User: The target is a leucyl aminopeptidase from Candidatus Brocadiales, possibly just one domain of it, and the binder is a 75-residue minibinder. What does the binding site look like?
Target sequence: MFGLLYQALVLNYALAVYSVFVTLSRYMQYSETDAIAIIERFKKRPIIDLDTLFNRGIVPVYKDVAGETAGAILALNPENPWWLTWVIKITFKSTLGKWTGKKFITPFYKEKKGYGINLFNSRNFPQYFKFDTYIKNAYVDGKPSLALDYRPYHLCTIGLVDEVRKIKDGQCLGRAYYIFPWRRQAWFVGYFVLCNLGKDFTS
Starting binder sequence: DDVDDDDFDDLTPEEEFEAFILWLLYYYYVTRRLGPEAPDPDADDDPDAPYYLRPAFVRRFRRLLLAYLRAKRAA

This is the structural model for those sequences.
């Protein structure tokens, strides 16, 4: 009697732990496989198509990007100087492992900034390059966008500002800019995409 | 302040890369002396932004960069 009860309790505990693990993997809005497929389609788009999609996009609210996203670098500005392409590749593709997306940690509102961090495929530095999030008018058309502002945090990103818009539920496009002290305007670097992987909110 | 935006219109890619490296070094040295400001969303509501993000900080760098480029080109 007691042996059967003990074995039932142990089995029920193991099933509960397994159930929690399975449930956590189901809270993503896009699976990694689905996100990869979406991203691969965006990688094929020429910069003119990305311009059209971005210009039609709307400013996301926090719930549109909350938690972890999968991302990839898309078309770059063909007028980038050769050294800038090198800096991008070193920063996001080699030294810390491959850039895999962004995590939006705290909410943002009209009058209050949030923050987030970039995600890397790295054992030692899986999360790096912090940014503030706030709403501002985009450089490209003066309409609202979500700004990702890296300038306060890290030496290698002191000129980096991204502008993000929602183009479809769970999908955002971003325009990356570098602000150089010797230029009048923020320099457009290229596009990236974010696919929301979903996040279970405990509160 | 005689540095005009037009003074930088003719940078070669190599000169622009040098300017980028010098900007990172200049920023590092100044912020190291002042210390990095802790990220705080509520602190960003303060109209008194840190010295190293203000236009005067950028104008000083532009002046130094222009002097450097002129000295290098003259050599």
């Amino acid at each position: 009697m007691f042996g059967l009860l003990y074995q039932a309790l142990v089995l029920n505990y193991a099933l509960a732990v397994y159930s929690v693990f399975v449930t956590l993997s189901r809270y993503m809005q896009y699976s990694e496989t689905d996100a990869i497929a979406i991203i691969e389609r965006f990688k094929k788009r020429p910069i003119i198509d990305l311009d059209t999609l971005f210009n039609r996009g709307i400013v996301p609210v926090y719930k549109d990007v909350a938690g972890e996203t999968a991302g990839a670098i898309l078309a770059l500005n063909p007028e980038n100087p050769w050294w800038l392409t090198w800096v991008i590749k070193i920063t996001f593709k080699s030294t810390l492992g491959k850039w895999t997306g962004k995590k939006f940690i705290t909410p943002f509102y009209k009058e209050k900034k949030g923050y987030g961090i970039n995600l890397f495929n790295s054992r030692n530095f899986p999360q790096y390059f912090k940014f503030d999030t706030y709403i501002k008018n985009a450089y490209v058309d003066g309409k609202p966008s979500l700004a990702l502002d890296y300038r306060p945090y890290h030496l290698c990103t002191i000129g980096l500002v991204d502008e993000v818009r929602k183009i479809k539920d769970g999908q955002c496009l971003g325009r990356a800019y570098y602000i150089f002290p010797w230029r009048r305007q923020a320099w457009f670097v290229g596009y990236f995409v974010l696919c929301n992987l979903g996040k279970d909110f405990t509160s | 302040d005689d540095v005009d935006d037009d003074d930088f219109d003719d940078l070669t890619p190599e000169e622009e890369f040098e300017a980028f490296i010098l900007w990172l070094l200049y920023y590092y040295y100044v912020t190291r002396r002042l210390g990095p400001e802790a990220p705080d969303p509520d602190a960003d509501d303060d109209p008194d932004a840190p010295y190293y993000l203000r236009p005067a900080f950028v104008r000083r760098f532009r002046r130094l960069l222009l002097a450097y480029l002129r000295a290098k080109r003259a050599a």

Reply: Leucyl aminopeptidases trim amino acids from the front end of peptides. The site here is rich in aromatic and greasy residues, with positive charge at its edge: the target's Trp83, Tyr178, Phe180, Pro181 and Trp182, a patch of Leu155 and Ile158, and the arginines Arg183 and Arg184. The starting binder covers it with an N-terminal loop and two helices. Both the structures and the verdicts below are computed; no affinity has been measured.

User: Does Asp9Thr+Leu11Arg+Glu16Gln+Phe20Leu disrupt the binder's association with the target? The first two residues are in the N-terminal loop, the others on helix 1.

Reply: Yes, association is predicted to be disrupted, and severely. In the starting design, Asp9 forms a salt bridge with the target's Arg184, and Leu11 packs on Trp182. Glu16 pairs with Arg183, hydrogen-bonds to Trp182 and lies against Trp83, while Phe20 sits among Trp83, Tyr178, Phe180 and Trp182. The mutant has no reliable modelled pose. Losing two negative charges beside arginines probably hurts, but the four mutations can't be separated. The starting design remains the running best.

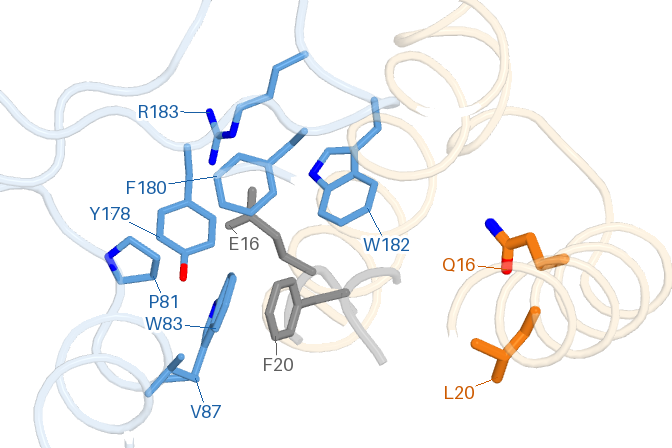
Phe20Leu and Glu16Gln near the target's Trp83, Tyr178, Phe180, Trp182 and Arg183, with the old side chains gray, the new ones orange and the target's residues blue, laid onto the earlier pose. The close-ups each come from a single predicted structure, whose polar contacts are dashed; a bond that most other predictions lack is treated as absent in the text.

User: How does the Tyr51Gly+Arg62Leu variant stack up against the running best on binding? Tyr51 is in the long loop, Arg62 on helix 2.

Reply: Ahead of it, by prediction. Arg62 hydrogen-bonds to the backbone of the target's Pro181; Leu62 instead packs on Pro181 and Trp182. Tyr51 has no steady contact, and Gly51 only grazes Arg184. Elsewhere, Pro13 gains Trp82 and Leu24 gains Cys156, while Asp6 loses its salt bridge with Arg184, Phe61 loses Pro181 and Leu65 loses Trp182. A greasy side chain plausibly suits this greasy spot, though Tyr51Gly may contribute. Both mutations carry forward.

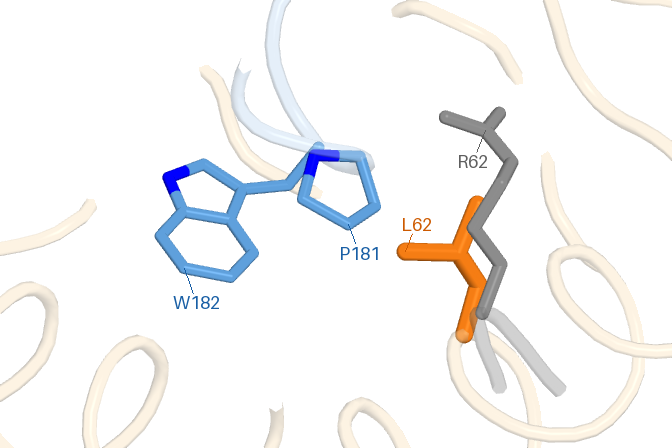
Arg62Leu beside the target's Pro181 and Trp182.

User: Could you advise me whether Pro41Gln+Leu62Glu weakens or strengthens the binder's grip? Pro41 is in the loop, and position 62 is the one just changed.

Reply: It weakens the grip, by a large predicted margin. Leu62 packs on the target's Pro181 and Trp182, whereas Glu62 makes only slight contact with them. Phe61 regains Pro181 and Leu65 regains Trp182, but Leu24 loses Leu155 and Cys156. Position 41 has no steady contact before or after. The likely reason is that a charged side chain fits poorly against a proline and a tryptophan. Neither mutation is kept.

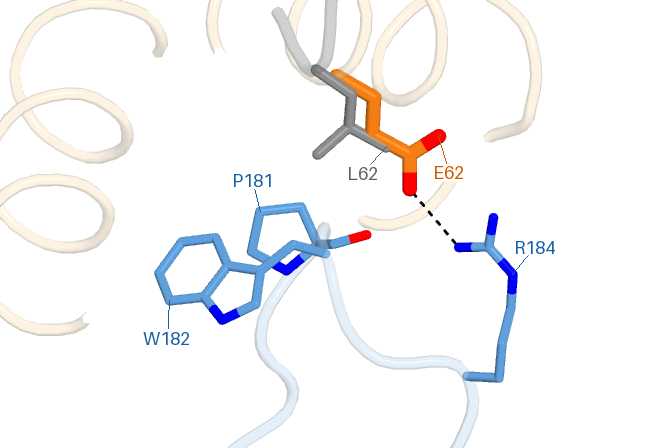
Leu62Glu beside the target's Pro181, Trp182 and Arg184.

User: Would the binder bind better or worse after Phe8Lys+Glu16Leu, one in the N-terminal loop and one on helix 1?

Reply: Worse, and by a wide margin in the predictions. Phe8 packs on the target's Trp182, and Glu16 combines its salt bridge to Arg183 with contacts to Trp83 and Trp182. The mutant loses any dependable modelled pose. Together the mutations add a positive charge and remove a negative one near target arginines, which plausibly works against binding. Which matters more is unresolved, and the running best stands.

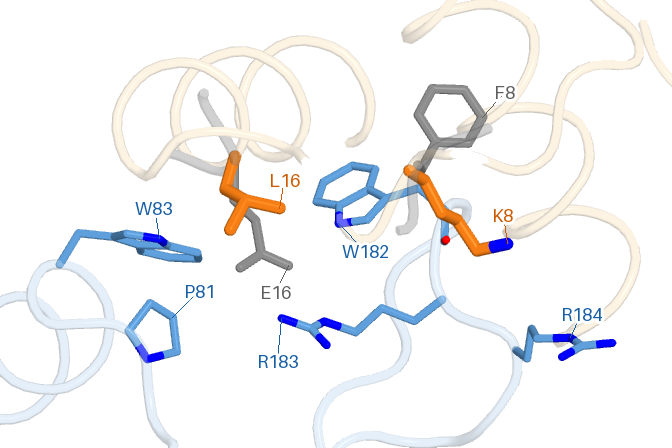
Phe8Lys and Glu16Leu near the target's Trp83, Trp182, Arg183 and Arg184, laid onto the earlier pose.

User: Would the Phe8Leu+Glu14Ala variant outcompete the running best for the target? Glu14 is near the start of helix 1.

Reply: No, it would plausibly lose; the predicted drop is plain, but not among the largest. Leu8 still packs on the target's Trp182, as Phe8 does. Glu14 hydrogen-bonds to Trp82, and Ala14 has no steady contact. Asp6 regains its salt bridge with Arg184 and Phe61 regains Pro181, yet the mutant still falls behind. Alanine's side chain cannot hydrogen-bond, which may explain part of the loss, but the swap at Phe8 could also matter. Neither is adopted.

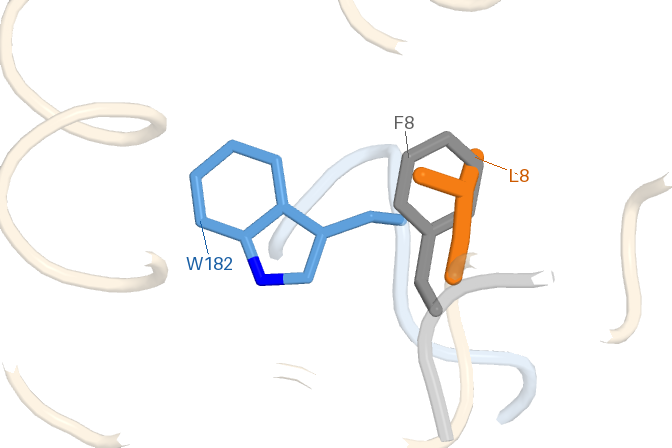
Phe8Leu beside the target's Trp182.

User: Does Tyr27Val+Asp42Thr undermine what the running best already does well? Tyr27 is on helix 1, Asp42 in the loop.

Reply: No, it keeps pace: the two are predicted to be about level. Tyr27 packs on the target's Ile158, and Val27 packs on both Leu155 and Ile158. Asp42's faint touch on Arg151 disappears, and Leu24 loses Cys156 and Ile158. Valine is smaller but still greasy, which probably lets it serve on this patch. With no gain, the running best is unchanged.

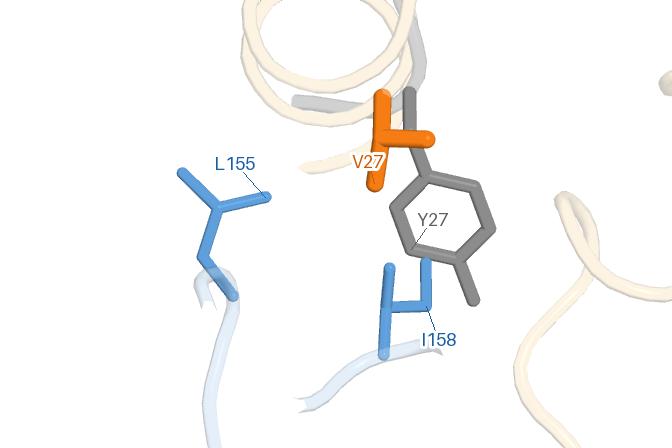
Tyr27Val beside the target's Leu155 and Ile158.

User: Does Glu14Asp+Arg54Pro disrupt the association? That is helix 1 again, plus a loop residue.

Reply: No, association is predicted to be essentially unaffected. Asp14 keeps the hydrogen bond to the target's Trp82 that Glu14 makes. Arg54 only grazes Pro181, and Pro54 has no steady contact. Pro50 gains packing on Pro181 while Val58 loses it. Aspartate carries the same charge and polar group as glutamate, which fits the retained bond. Neither mutation carries forward.

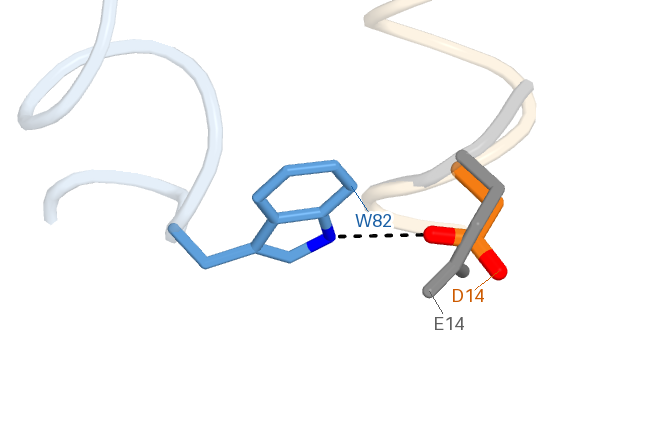
Glu14Asp beside the target's Trp82.

User: How does Asp5Trp+Pro13Lys+Val58Ala+Leu62Arg compare with the running best on binding? It spans the N-terminal loop and both helices.

Reply: Behind it, by a plain predicted margin. Trp5 gains ground, packing on the target's Trp182, Arg183 and Arg184 where Asp5 meets only Arg184. But Lys13 barely reaches Trp83, whereas Pro13 packs on Trp82 and has a backbone hydrogen bond to Trp83. Ala58 only skims Pro181, which Val58 packs on. Arg62 hydrogen-bonds to Pro181's backbone and packs there, but loses Trp182. The whole pose shifts, costing Glu14 its bond to Trp82. Less greasy contact may be to blame, but no single mutation can be. None is kept.

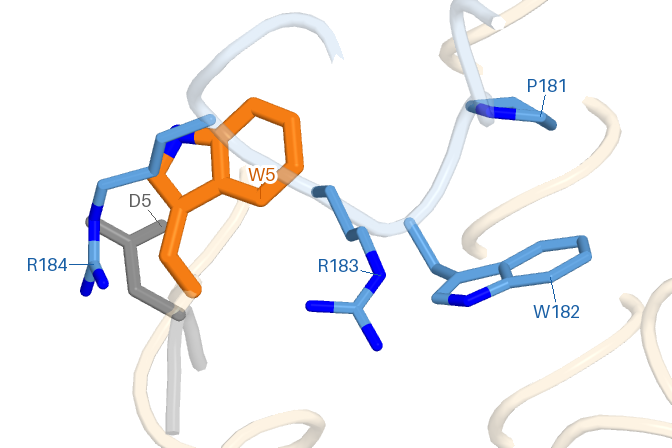
Asp5Trp near the target's Pro181, Trp182, Arg183 and Arg184.

User: Does Leu11Ile+Tyr28Arg+Arg33Val+Asp44Pro weaken or strengthen the grip? Positions 28 and 33 are on helix 1, the others in loops.

Reply: It strengthens the grip, according to the predictions. The contacts don't clearly say why. Ile11 only brushes the target's Trp182, where Leu11 packs on it. Arg28 packs on Leu155 just as Tyr28 does, and positions 33 and 44 have no steady contact either way. Leu65 gains Trp182, while Val58 loses Pro181. All four mutations carry forward, with credit undivided.

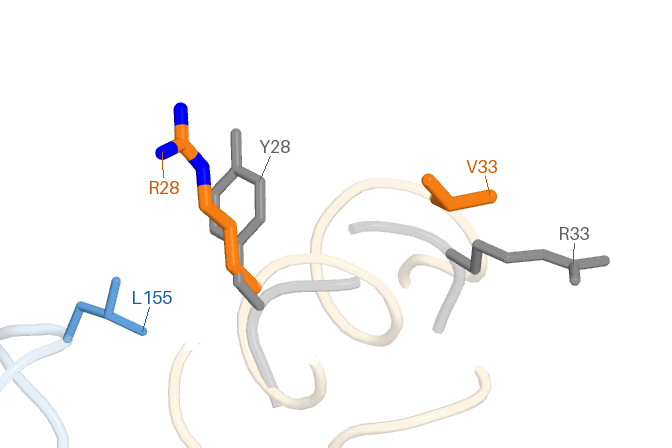
Tyr28Arg and Arg33Val near the target's Leu155.

User: Would the binder bind better or worse after Glu14Asp+Glu18Asp, both on helix 1?

Reply: Worse, apparently, and by a lot, with no trustworthy modelled pose. Glu14 hydrogen-bonds to the target's Trp82; Glu18 has no steady contact. The contacts don't explain so large a fall, since both mutations keep the negative charge and Glu14Asp stayed level beside Arg54Pro. Glu18Asp, or the pairing, is therefore a suspect, not a proven cause. The running best stays.

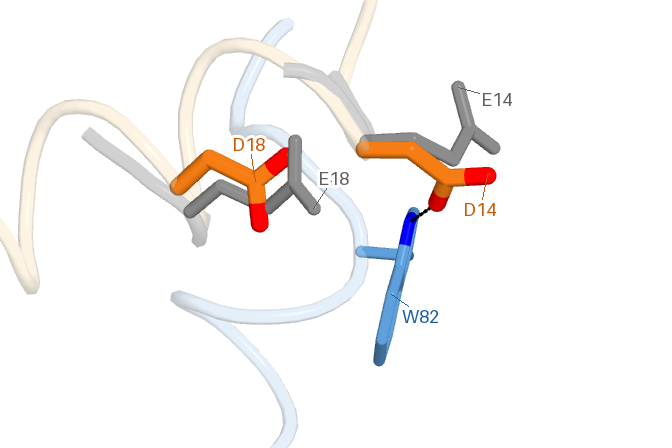
Glu14Asp and Glu18Asp near the target's Trp82.

User: Would the Glu16Phe+Phe20Met+Asp48Leu+Val58Leu variant outcompete the running best?

Reply: No, it would plausibly lose heavily. Glu16 has its salt bridge to the target's Arg183 and its contacts with Trp83 and Trp182; Phe20 packs on Trp83, Tyr178, Phe180 and Trp182. Loop residue Asp48 touches Tyr139, Arg151 and Ile179 lightly, and Val58, on helix 2, barely meets Pro181. No firm pose is predicted for the mutant. Phe16 cannot replace the lost charge, a likely part of the problem, but four mutations came at once. None is kept.

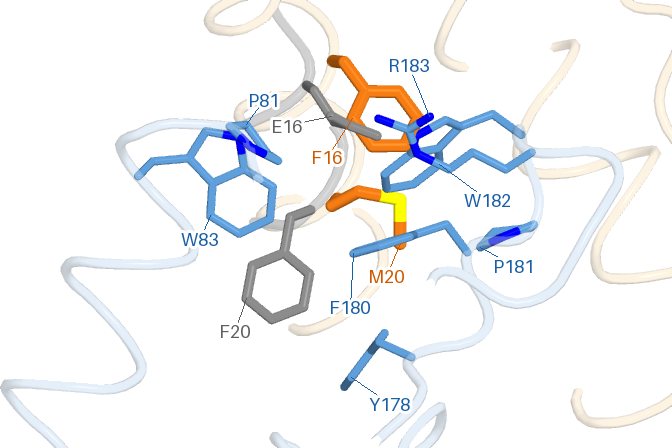
Glu16Phe and Phe20Met near the target's Trp83, Tyr178, Phe180, Trp182 and Arg183, laid onto the earlier pose.

User: Does Pro50Val+Phe57Tyr undermine what the running best does well? Pro50 is in the loop, Phe57 on helix 2.

Reply: No, it keeps pace, with predicted binding about the same. Val50 packs on the target's Ile179 and Pro181, exactly as Pro50 does, and position 57 has no steady contact in either version. One compact greasy residue seems able to stand in for another here. Neither mutation is carried forward from this mutant.

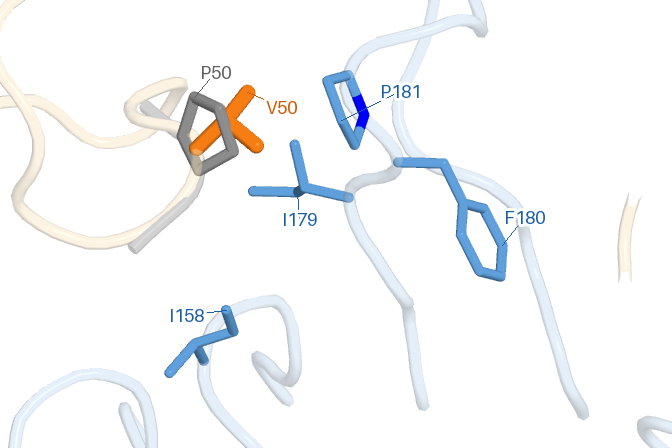
Pro50Val near the target's Ile158, Ile179, Phe180 and Pro181.

User: Does Tyr27Ser+Asp45Lys+Asp46Glu+Ala49Ile disrupt the association? Apart from Tyr27, these are loop residues.

Reply: Yes, association is predicted to be badly disrupted, with no convincing pose. Tyr27 packs on the target's Leu155 and Ile158. Asp46 and Ala49 each hydrogen-bond to Arg151 through their backbones, and Asp45 has no steady contact. Serine is small and polar, so it probably serves the greasy patch poorly, but the three loop mutations may be just as harmful. The running best is unchanged.

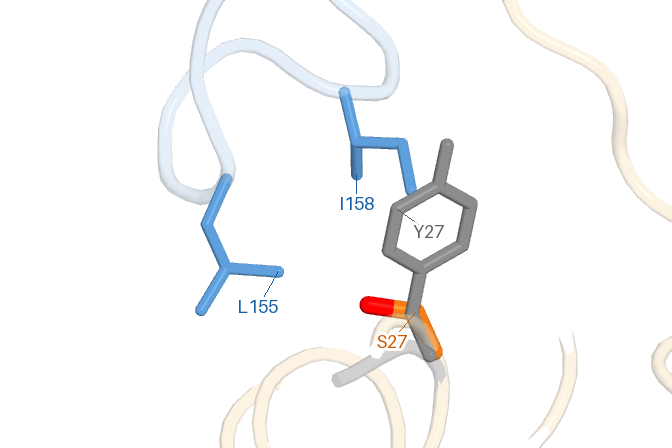
Tyr27Ser beside the target's Leu155 and Ile158.

User: How does Pro39Tyr+Pro50Val, both in the loop, stack up against the running best?

Reply: Ahead of it, by prediction. Val50 again keeps the packing on the target's Ile179 and Pro181, and position 39 has no steady contact before or after. The one new contact is a backbone hydrogen bond from Pro44 to Lys113. That hardly accounts for the gain, and since Pro50Val was merely level beside Phe57Tyr, the source remains open. Both mutations carry forward.

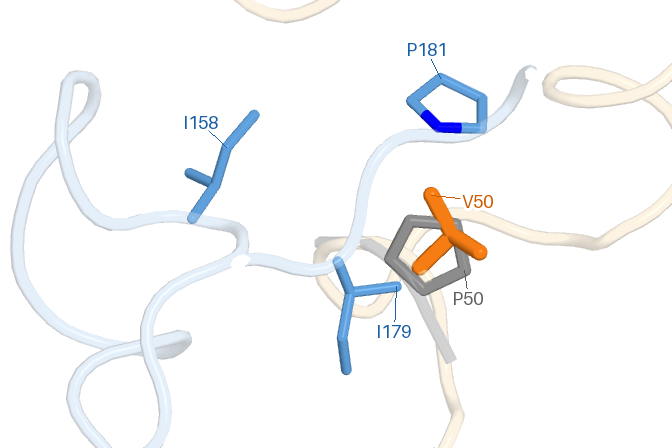
Pro50Val near the target's Ile158, Ile179 and Pro181.

User: Does Trp23Phe+Leu62Met weaken or strengthen the grip? These sit on helices 1 and 2.

Reply: Neither; the grip is predicted to be essentially unchanged. Phe23 keeps packing on the target's Ile158 and Pro181 but loses Trp23's contact with Trp182. Met62 holds Pro181 and Trp182 as Leu62 does. Pro47 loses Lys136 and Phe61 loses Pro181. Both replacements remain greasy, which probably explains the small effect. The running best stays as it was.

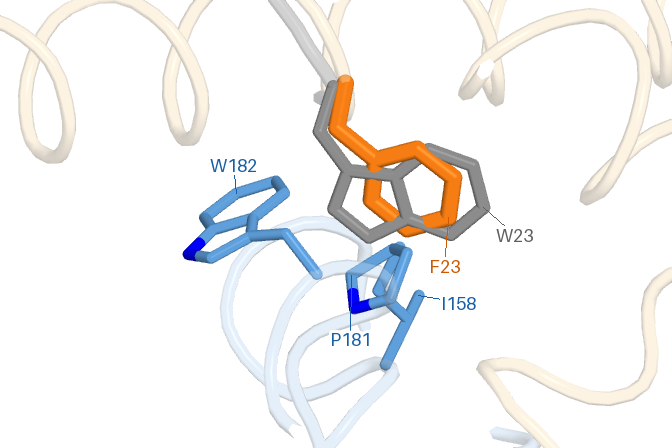
Trp23Phe near the target's Ile158, Pro181 and Trp182.

User: Which design comes out best overall, then?

Reply: The Pro39Tyr+Pro50Val mutant, which also carries Tyr51Gly, Arg62Leu, Leu11Ile, Tyr28Arg, Arg33Val and Asp44Pro. It is predicted to be far better than the starting design, with a confident modelled interface.
Best binder sequence: DDVDDDDFDDITPEEEFEAFILWLLYYRYVTRVLGPEAYDPDAPDDPDAVGYLRPAFVRRFLRLLLAYLRAKRAA

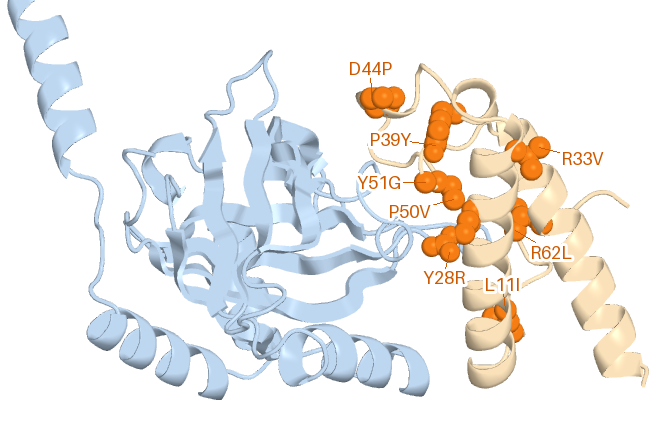
The whole complex, with the target pale blue, the binder pale orange and the side chains that differ from the start shown as orange spheres.

User: What does this target want from a binder?

Reply: The predictions favor a greasy core with acidic residues at its arginine edge. On helix 1, Phe20 and Trp23 meet the aromatic cluster; phenylalanine looks tolerable at 23, while leucine and methionine at 20 appeared only in mutants that failed badly. Leu24 and position 27 cover the target's Leu155 and Ile158, where tyrosine or valine serves and serine is doubtful. On helix 2, position 62 favors leucine or methionine against Pro181 and Trp182. Glutamate there came with a heavy loss, and arginine trailed in company with other mutations.

Near the target's Arg183 and Arg184, keep Glu16 and Asp9. Every mutant that replaced Glu16 fell far behind, though always with other mutations. Phe8 is best left aromatic on Trp182, and Glu14 should keep a side chain able to hydrogen-bond to Trp82. In the loop, valine or proline works at 50, and the backbone bonds of Asp46 and Ala49 to Arg151 seem worth preserving. Avoid adding positive charge beside the arginines or burying charge against Pro181 and Trp182. Treat the gains from residues without steady contacts as real only within the predictions, and still unexplained.